# Designing a minibinder against a Bacillales DinB family protein

Target, a DinB family protein from Bacillales: MVQKRKEQIILHFEKTISWVEKLNHVTEDEWRTPIAYNKWTLAEIVGHFKFWDEFVLFQRLPYFFENKPLPKAPDVNLMNHQSSILSKKNSKEATIFKFIECRRNLIKAINNLSNDLWNSEFFIGDSSYILASYFESQVEHDLHHFNQIHQKLPRLSLQ

Starting design, an 88-residue minibinder: LLKEFAKEVTDEIFQNLNKGNEFRDYDNEEEYLKMRFKYRLKRVVEDYLPDLSEEEFEFLFSKLFEIWIENPDKLTEQEFYDAFLKLQ

Structure prediction before any mutation:
């Protein structure tokens, strides 16, 4: 059960790389137009994932099973503001490259977690997790945003 | 079988959907919870009810989400099981 969930999580993250690579083919207007009224552009959506991937990679995975205090969760408003500024400065191609680089590093880190850790319980605040449930929350975050992109641009298959 | 299905839905969804979600950069909590509910239910249904049609799944999802959103902290495995049997 845990091994199947791990495999599905890794498959999802690998699929996100393929999904985002397809976005190289959207026009600059499509890339820079808000997904909906008062919402992010594709650039901002794709560009913010690196901040979450880096947070998981450097501020959560090294700490979950060590007897160390967990770093604080990100200030989401600050992180999103910085992501928006950066995505506006970067080209589409640079943003996509950075997503792929960060996501590959995350997949490598997940693959290197021992089976003992996958069966272990840890806490964030008052909430208990196993690795599968934690990463499934990240999967759901990805799907939320990719659904937004697909609804705006139905020709972009996420399959 | 159905008892194992009810337990899994209770554990994955009814008791734990809101616990420990750090990835909170969305602007509509209810829409996000609905999408997460549906995603987790689909995973459990594929394991326990693999022959369910997409139409049957959508009906089940809408009814279970209605029950859950009204009483998220009060549903037990037995209450879910009893409610699920009445949807039949």

The site centres on the target helix running from Ser133 to Gln148. The binder's second helix lies along it, while the preceding binder loop reaches toward target Trp52, Phe55 and Val56. All structures here are models, and their effects on binding are computed rather than measured.

## 1. N21S, N28D and D47E

In the binder, Asn21 grazes target Tyr129 and Ser137, Asn28 has no stable partner, and Asp47 forms a salt bridge with target Lys4. Predicted binding is essentially unchanged, so the starting sequence remains the working design. Ser21 and Asp28 only brush the target. Glu47 trades its bridge for contact with target Met1, and binder Glu12 loses its bridge to target Arg5, suggesting these peripheral pairs matter little.

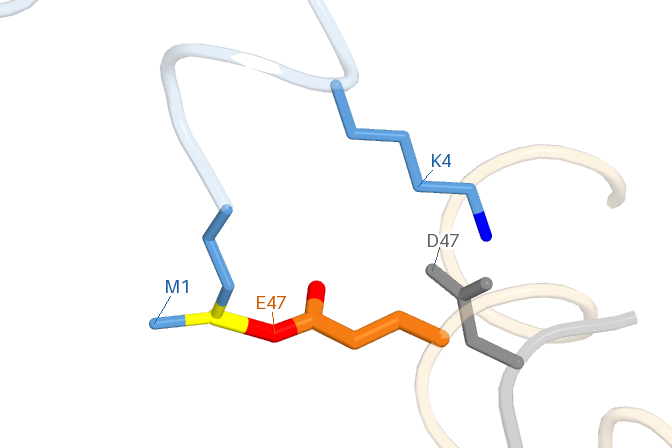
D47E beside target Met1 and Lys4, with the old side chain gray, the new one orange and target residues blue. Only one of the repeated predictions is pictured each time, with dashes for its possible hydrogen bonds; the text follows the consensus of the predictions, so the two can differ.

## 2. K19Y, F23Y and R36K

Binder Lys19 skims target Ser127 and Tyr129, and Arg36 pairs with target Glu140. Binder Phe23 fills a pocket of target Trp52, Val56, Tyr134, Ser137, Gln138 and His141. The variant ranks far worse and is dropped. It has no reliable pose, so a hydroxyl crowding the pocket is only one possible cause.

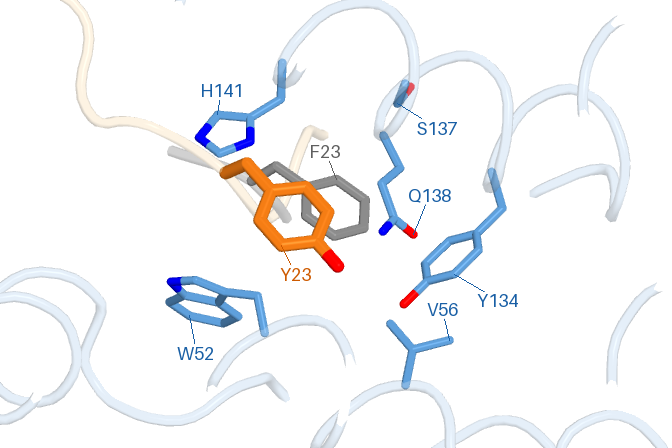
F23Y with target Trp52, Val56, Tyr134 and His141.

## 3. F23Y, Y32R and R40K

Besides the pocket residue, this step changes binder Tyr32, which rests against target His141 and His144, and binder Arg40, which bridges to target Glu140. Predicted binding falls sharply, again without a dependable pose, and nothing is kept. Suspicion falls on the shared F23Y, though neither step isolates it.

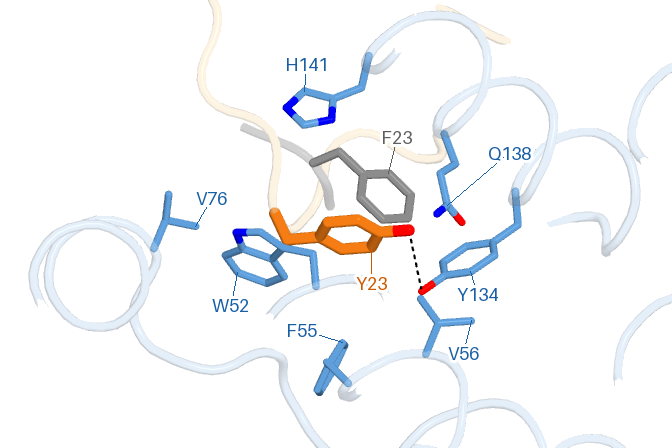
F23Y with target Trp52, Phe55, Val56 and Tyr134.

## 4. N28D and M35I

Binder Asn28 lacks a steady contact, while Met35 lies against target Glu140 and His144. This pair is predicted to bind far better and becomes the working design. Ile35 nestles against target Leu143, His144 and Asn147, Asp28 grazes His144, and binder Arg36 gains a hydrogen bond to target Ser137. Since N28D was part of neutral step 1, the likelier contributor is isoleucine, whose branched hydrocarbon suits a leucine neighbour.

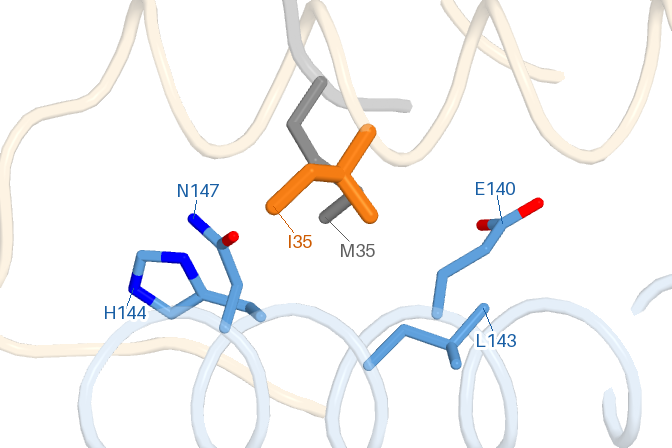
M35I with target Glu140, Leu143, His144 and Asn147.

## 5. E12L and D25E

In the working design, binder Glu12 lightly touches target Arg5, and Asp25 hydrogen-bonds to target His144 and His145. The variant ranks much worse and is set aside. Leu12 finds no partner. Glu25 bonds to target His48, Trp52, His141 and His145, but binder Lys19 and Arg40 lose hydrogen bonds to target Ser128 and Ser133, respectively. The longer acid may shift the loop at their expense.

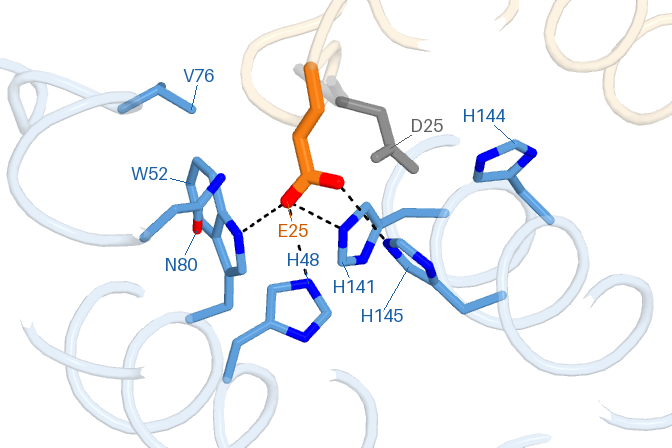
D25E with target His48, Trp52, His141, His144 and His145.

## 6. Y26E and Y32F

Binder Tyr26 now leans on target Trp40, and Tyr32 spans target His141 and His144. Predicted binding is reduced, and both tyrosines stay. Glu26 merely brushes target Asn77, Phe32 retains only His144, and hydrogen bonds to target Ser128, Ser133 and Ser137 disappear. Lost aromatic packing at either position could be responsible.

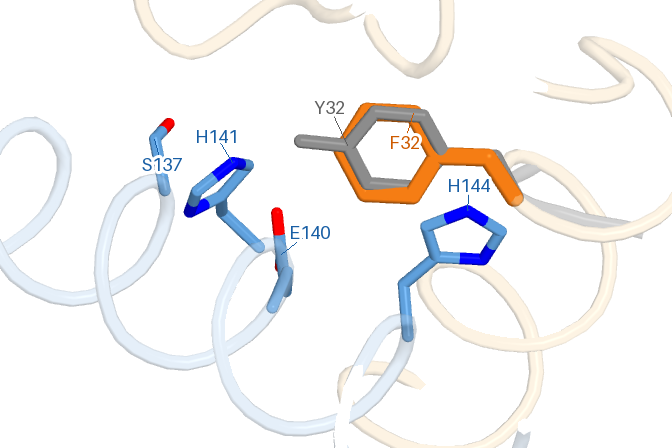
Y32F with target Ser137, Glu140, His141 and His144.

## 7. F23I and Y26F

These mutations replace the binder's pocket-filling Phe23 and its Tyr26, beside target Trp40. The design ranks worse and is discarded. Ile23 only grazes target Trp52 and Val76, while Phe26 settles against Val76. Binder Arg24 gains contacts with target Trp52, Asn80 and Gln138, apparently too little to offset the vacated pocket.

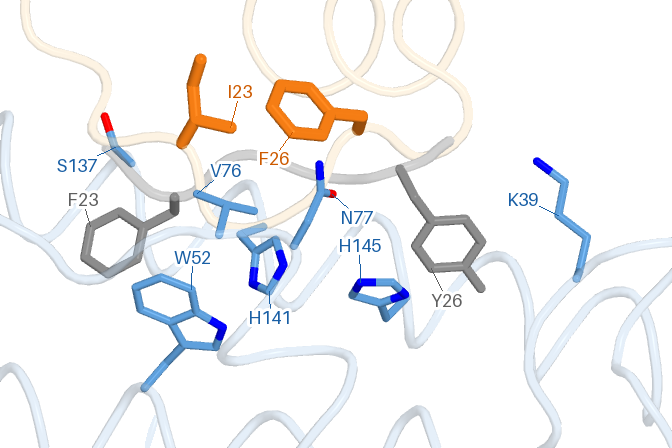
F23I and Y26F with target Trp52, Val76, Asn77 and His141.

## 8. R24F, Y26I and Y39W

Binder Arg24 skirts target Trp52, Val76 and His141, and Tyr26 meets Trp40. Binder Tyr39 covers target Glu136, Val139, Glu140 and Leu143. Predicted binding is greatly reduced, so the working design stands. Trp39 keeps the same partners, Phe24 grazes Val76, and Ile26 moves to target His144. Binder Ile35 loses target Asn147, hinting at a displaced helix, though the responsible mutation is unclear.

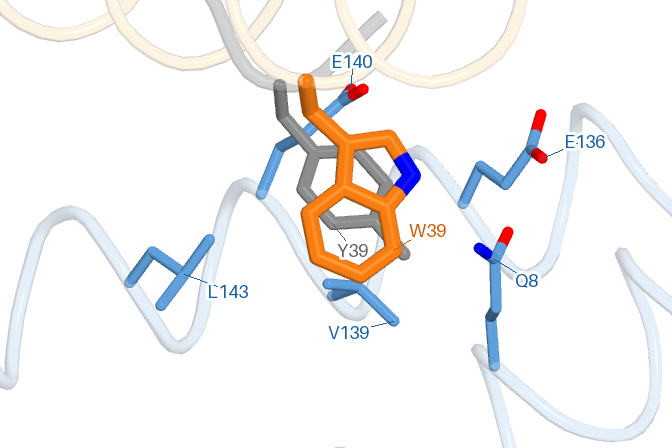
Y39W with target Glu136, Val139, Glu140 and Leu143.

## 9. E22I and R24I

Binder Glu22 lies against target Phe55, bridges to Arg60 and hydrogen-bonds to Tyr134; binder Arg24 makes only glancing contacts. The variant is predicted to bind far worse and is dropped. Ile22 keeps only packing with Tyr134, Ile24 remains marginal, and binder Phe23 loses target Val56 and Tyr134. Glutamate's polar bonds probably help seat its neighbour in the pocket.

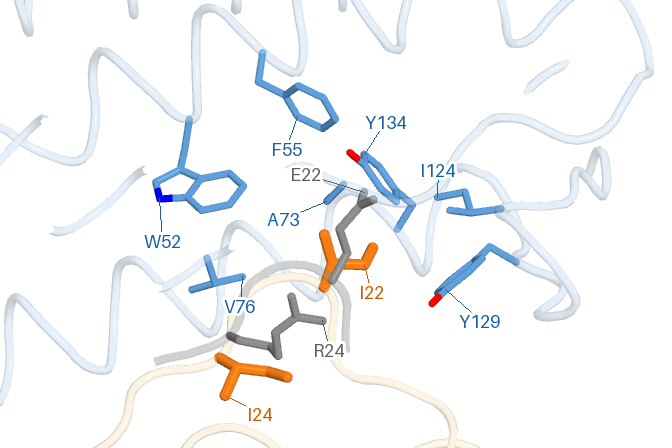
E22I and R24I with target Phe55, Val76 and Tyr134.

## 10. R43Q and E46S

Binder Arg43 forms a salt bridge with target Glu136, despite lying against the like-charged Arg5. Binder Glu46 hydrogen-bonds to target Gln8. The pair ranks far worse and is not kept. Gln43 hydrogen-bonds to Glu136, and Ser46 to target Lys4. A neutral amide may be a poor substitute for arginine beside this acid.

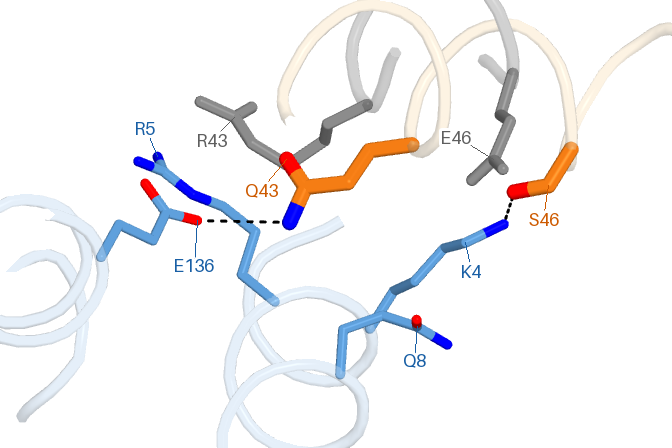
R43Q and E46S with target Lys4, Arg5, Gln8 and Glu136.

## 11. F23L and R43K

This step alters binder Phe23, in the target's pocket, and binder Arg43, paired with target Glu136. Predicted binding drops steeply, and both originals stay. Leu23 only brushes target Val76, and Lys43 makes faint contact with target Gln8 and Glu136. Ring shape and arginine's broad charged group may each matter beyond hydrophobicity or charge alone.

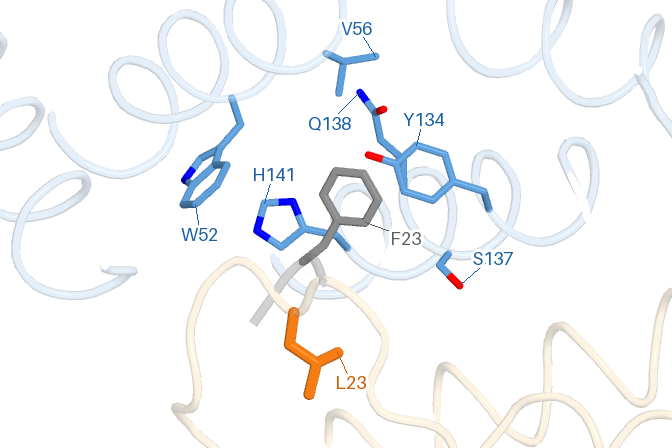
F23L with target Trp52, Val56, Tyr134 and His141.

## 12. R24S, Y26E and I35Y

Binder Arg24 is loosely engaged, Tyr26 rests on target Trp40, and Ile35 contacts target Leu143, His144 and Asn147. The variant ranks much worse and is discarded. Ser24 and Glu26 make only slight contacts. Tyr35 hydrogen-bonds to Asn147 but leaves Leu143 and His144, perhaps because its ring is too large. Y26E also accompanied the decline in step 6.

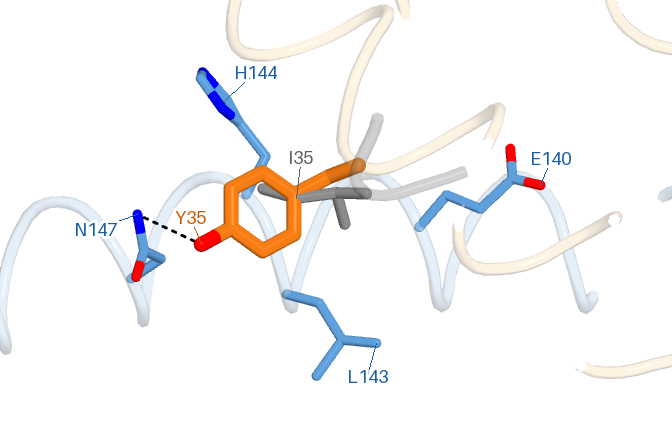
I35Y with target Leu143, His144 and Asn147.

## 13. I35E and E46Y

Binder Ile35 occupies the patch beside target Leu143, and Glu46 bonds to target Gln8. The design is predicted to bind far worse, so neither mutation carries forward. Glu35 hydrogen-bonds to target His144 but abandons Leu143 and Asn147, while Tyr46 has no lasting partner. A carboxylate probably suits this partly nonpolar patch poorly.

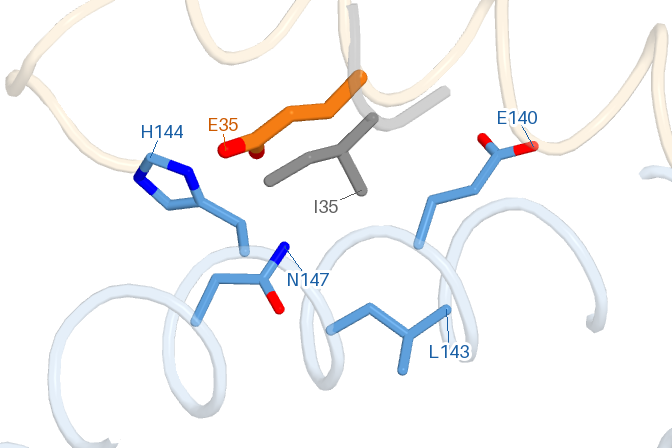
I35E with target Glu140, Leu143, His144 and Asn147.

## 14. F23Y and Y32D

Binder Phe23 sits in the pocket, and Tyr32 covers target His141 and His144. Predicted binding is sharply reduced, and the pair is dropped. Tyr23 retains just two of its pocket partners, target Trp52 and His141, consistent with a poorly accommodated hydroxyl. Asp32 hydrogen-bonds to His144 but supplies no ring, and binder Ile35 loses that histidine.

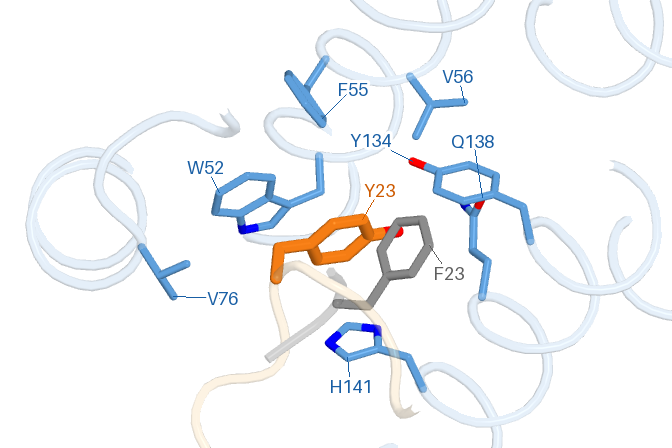
F23Y with target Trp52, Val56, Tyr134 and His141.

## 15. D25Q, E31K and E46I

Binder Asp25 bonds to target His144 and His145, Glu31 grazes target Asn147, and Glu46 bonds to target Gln8. The variant ranks about level, leaving the working design in place. Gln25 still rests against His144 and bonds to His145, while Lys31 and Ile46 stay peripheral. Neither charge at 25 nor the Gln8 bond seems essential, which points toward the other mutations in steps 10 and 13.

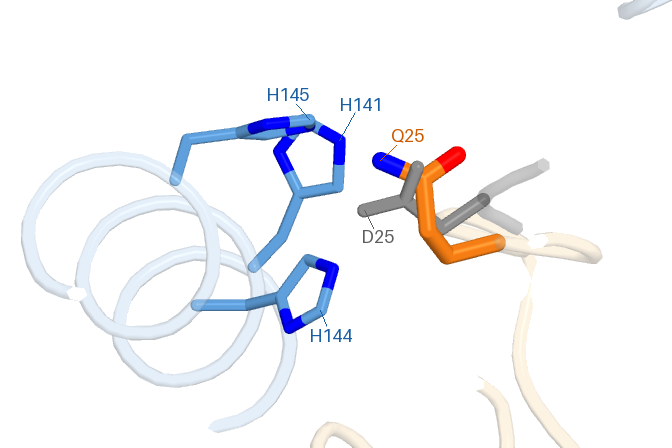
D25Q with target His141, His144 and His145.

## 16. L1M, N21S and E29Q

Binder Leu1 and Glu29 have no stable target contacts, and Asn21 just reaches target Ser137. Predicted binding is improved, and all three mutations join the working design. Met1 and Gln29 remain unengaged, Ser21 still grazes Ser137, and binder Arg36 loses its hydrogen bond to that serine. The contacts do not explain the gain.

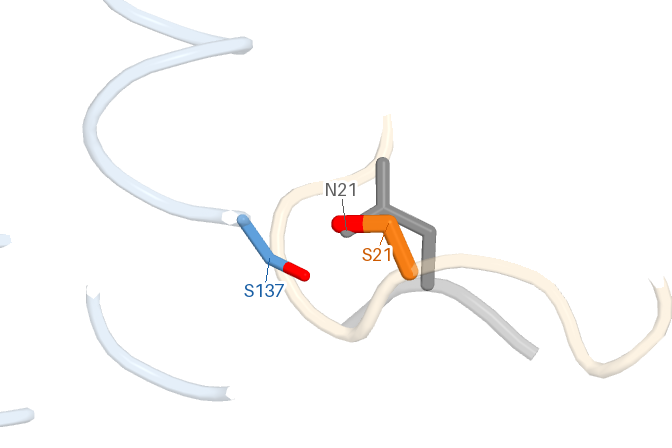
N21S beside target Ser137.

## 17. S21K and I35V

Binder Ser21 skims target Ser137, while Ile35 spans target Leu143, His144 and Asn147. The variant ranks far worse and is not kept. Lys21 brushes target Tyr129, and binder Lys19 loses its bond to the backbone of target Ser128. Val35, one carbon shorter, misses Asn147. Either a disturbed loop or an underfilled patch could account for the decline.

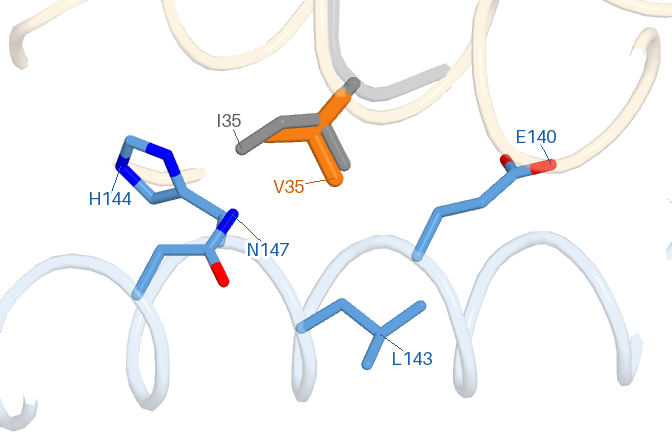
I35V with target Leu143, His144 and Asn147.

## What this target wants

The best design comes from step 16 and carries L1M, N21S, N28D, E29Q and M35I. It ranks far better than the start, with a confidently modelled interface in which binder Asp28 bridges to target Lys39 and hydrogen-bonds to Gln148.

Final design: MLKEFAKEVTDEIFQNLNKGSEFRDYDDQEEYLKIRFKYRLKRVVEDYLPDLSEEEFEFLFSKLFEIWIENPDKLTEQEFYDAFLKLQ

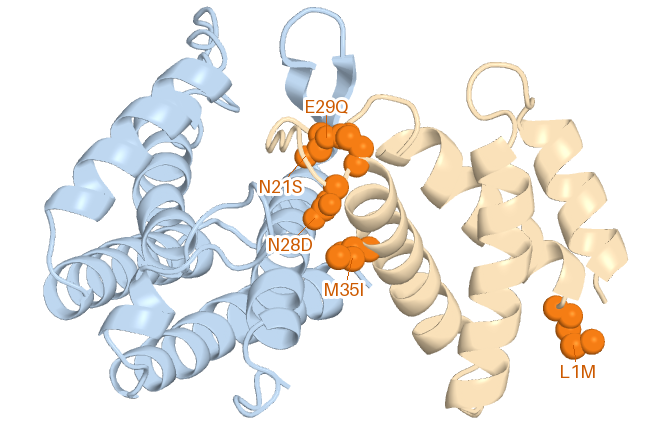
The final complex, with the target pale blue, the binder pale orange and side chains that differ from the start as orange spheres.

The predictions favor a binder with phenylalanine at 23, filling the target's Trp52 pocket, and glutamate at 22, pairing with target Arg60 and Tyr134. Along the target helix they favor isoleucine at 35 beside Leu143, tyrosines at 32 and 39, and arginines at 36, 40 and 43 facing Glu136 and Glu140. Binder position 25 accepts aspartate or glutamine near target His145, and 26 fares best as tyrosine, while 31, 46 and 47 appear more tolerant.

Because mutations came in groups, these preferences are inferences. They argue against tyrosine or aliphatic residues at 23, against large, charged or smaller residues at 35, against replacing those arginines even with lysine, and against trading close packing for an extra hydrogen bond.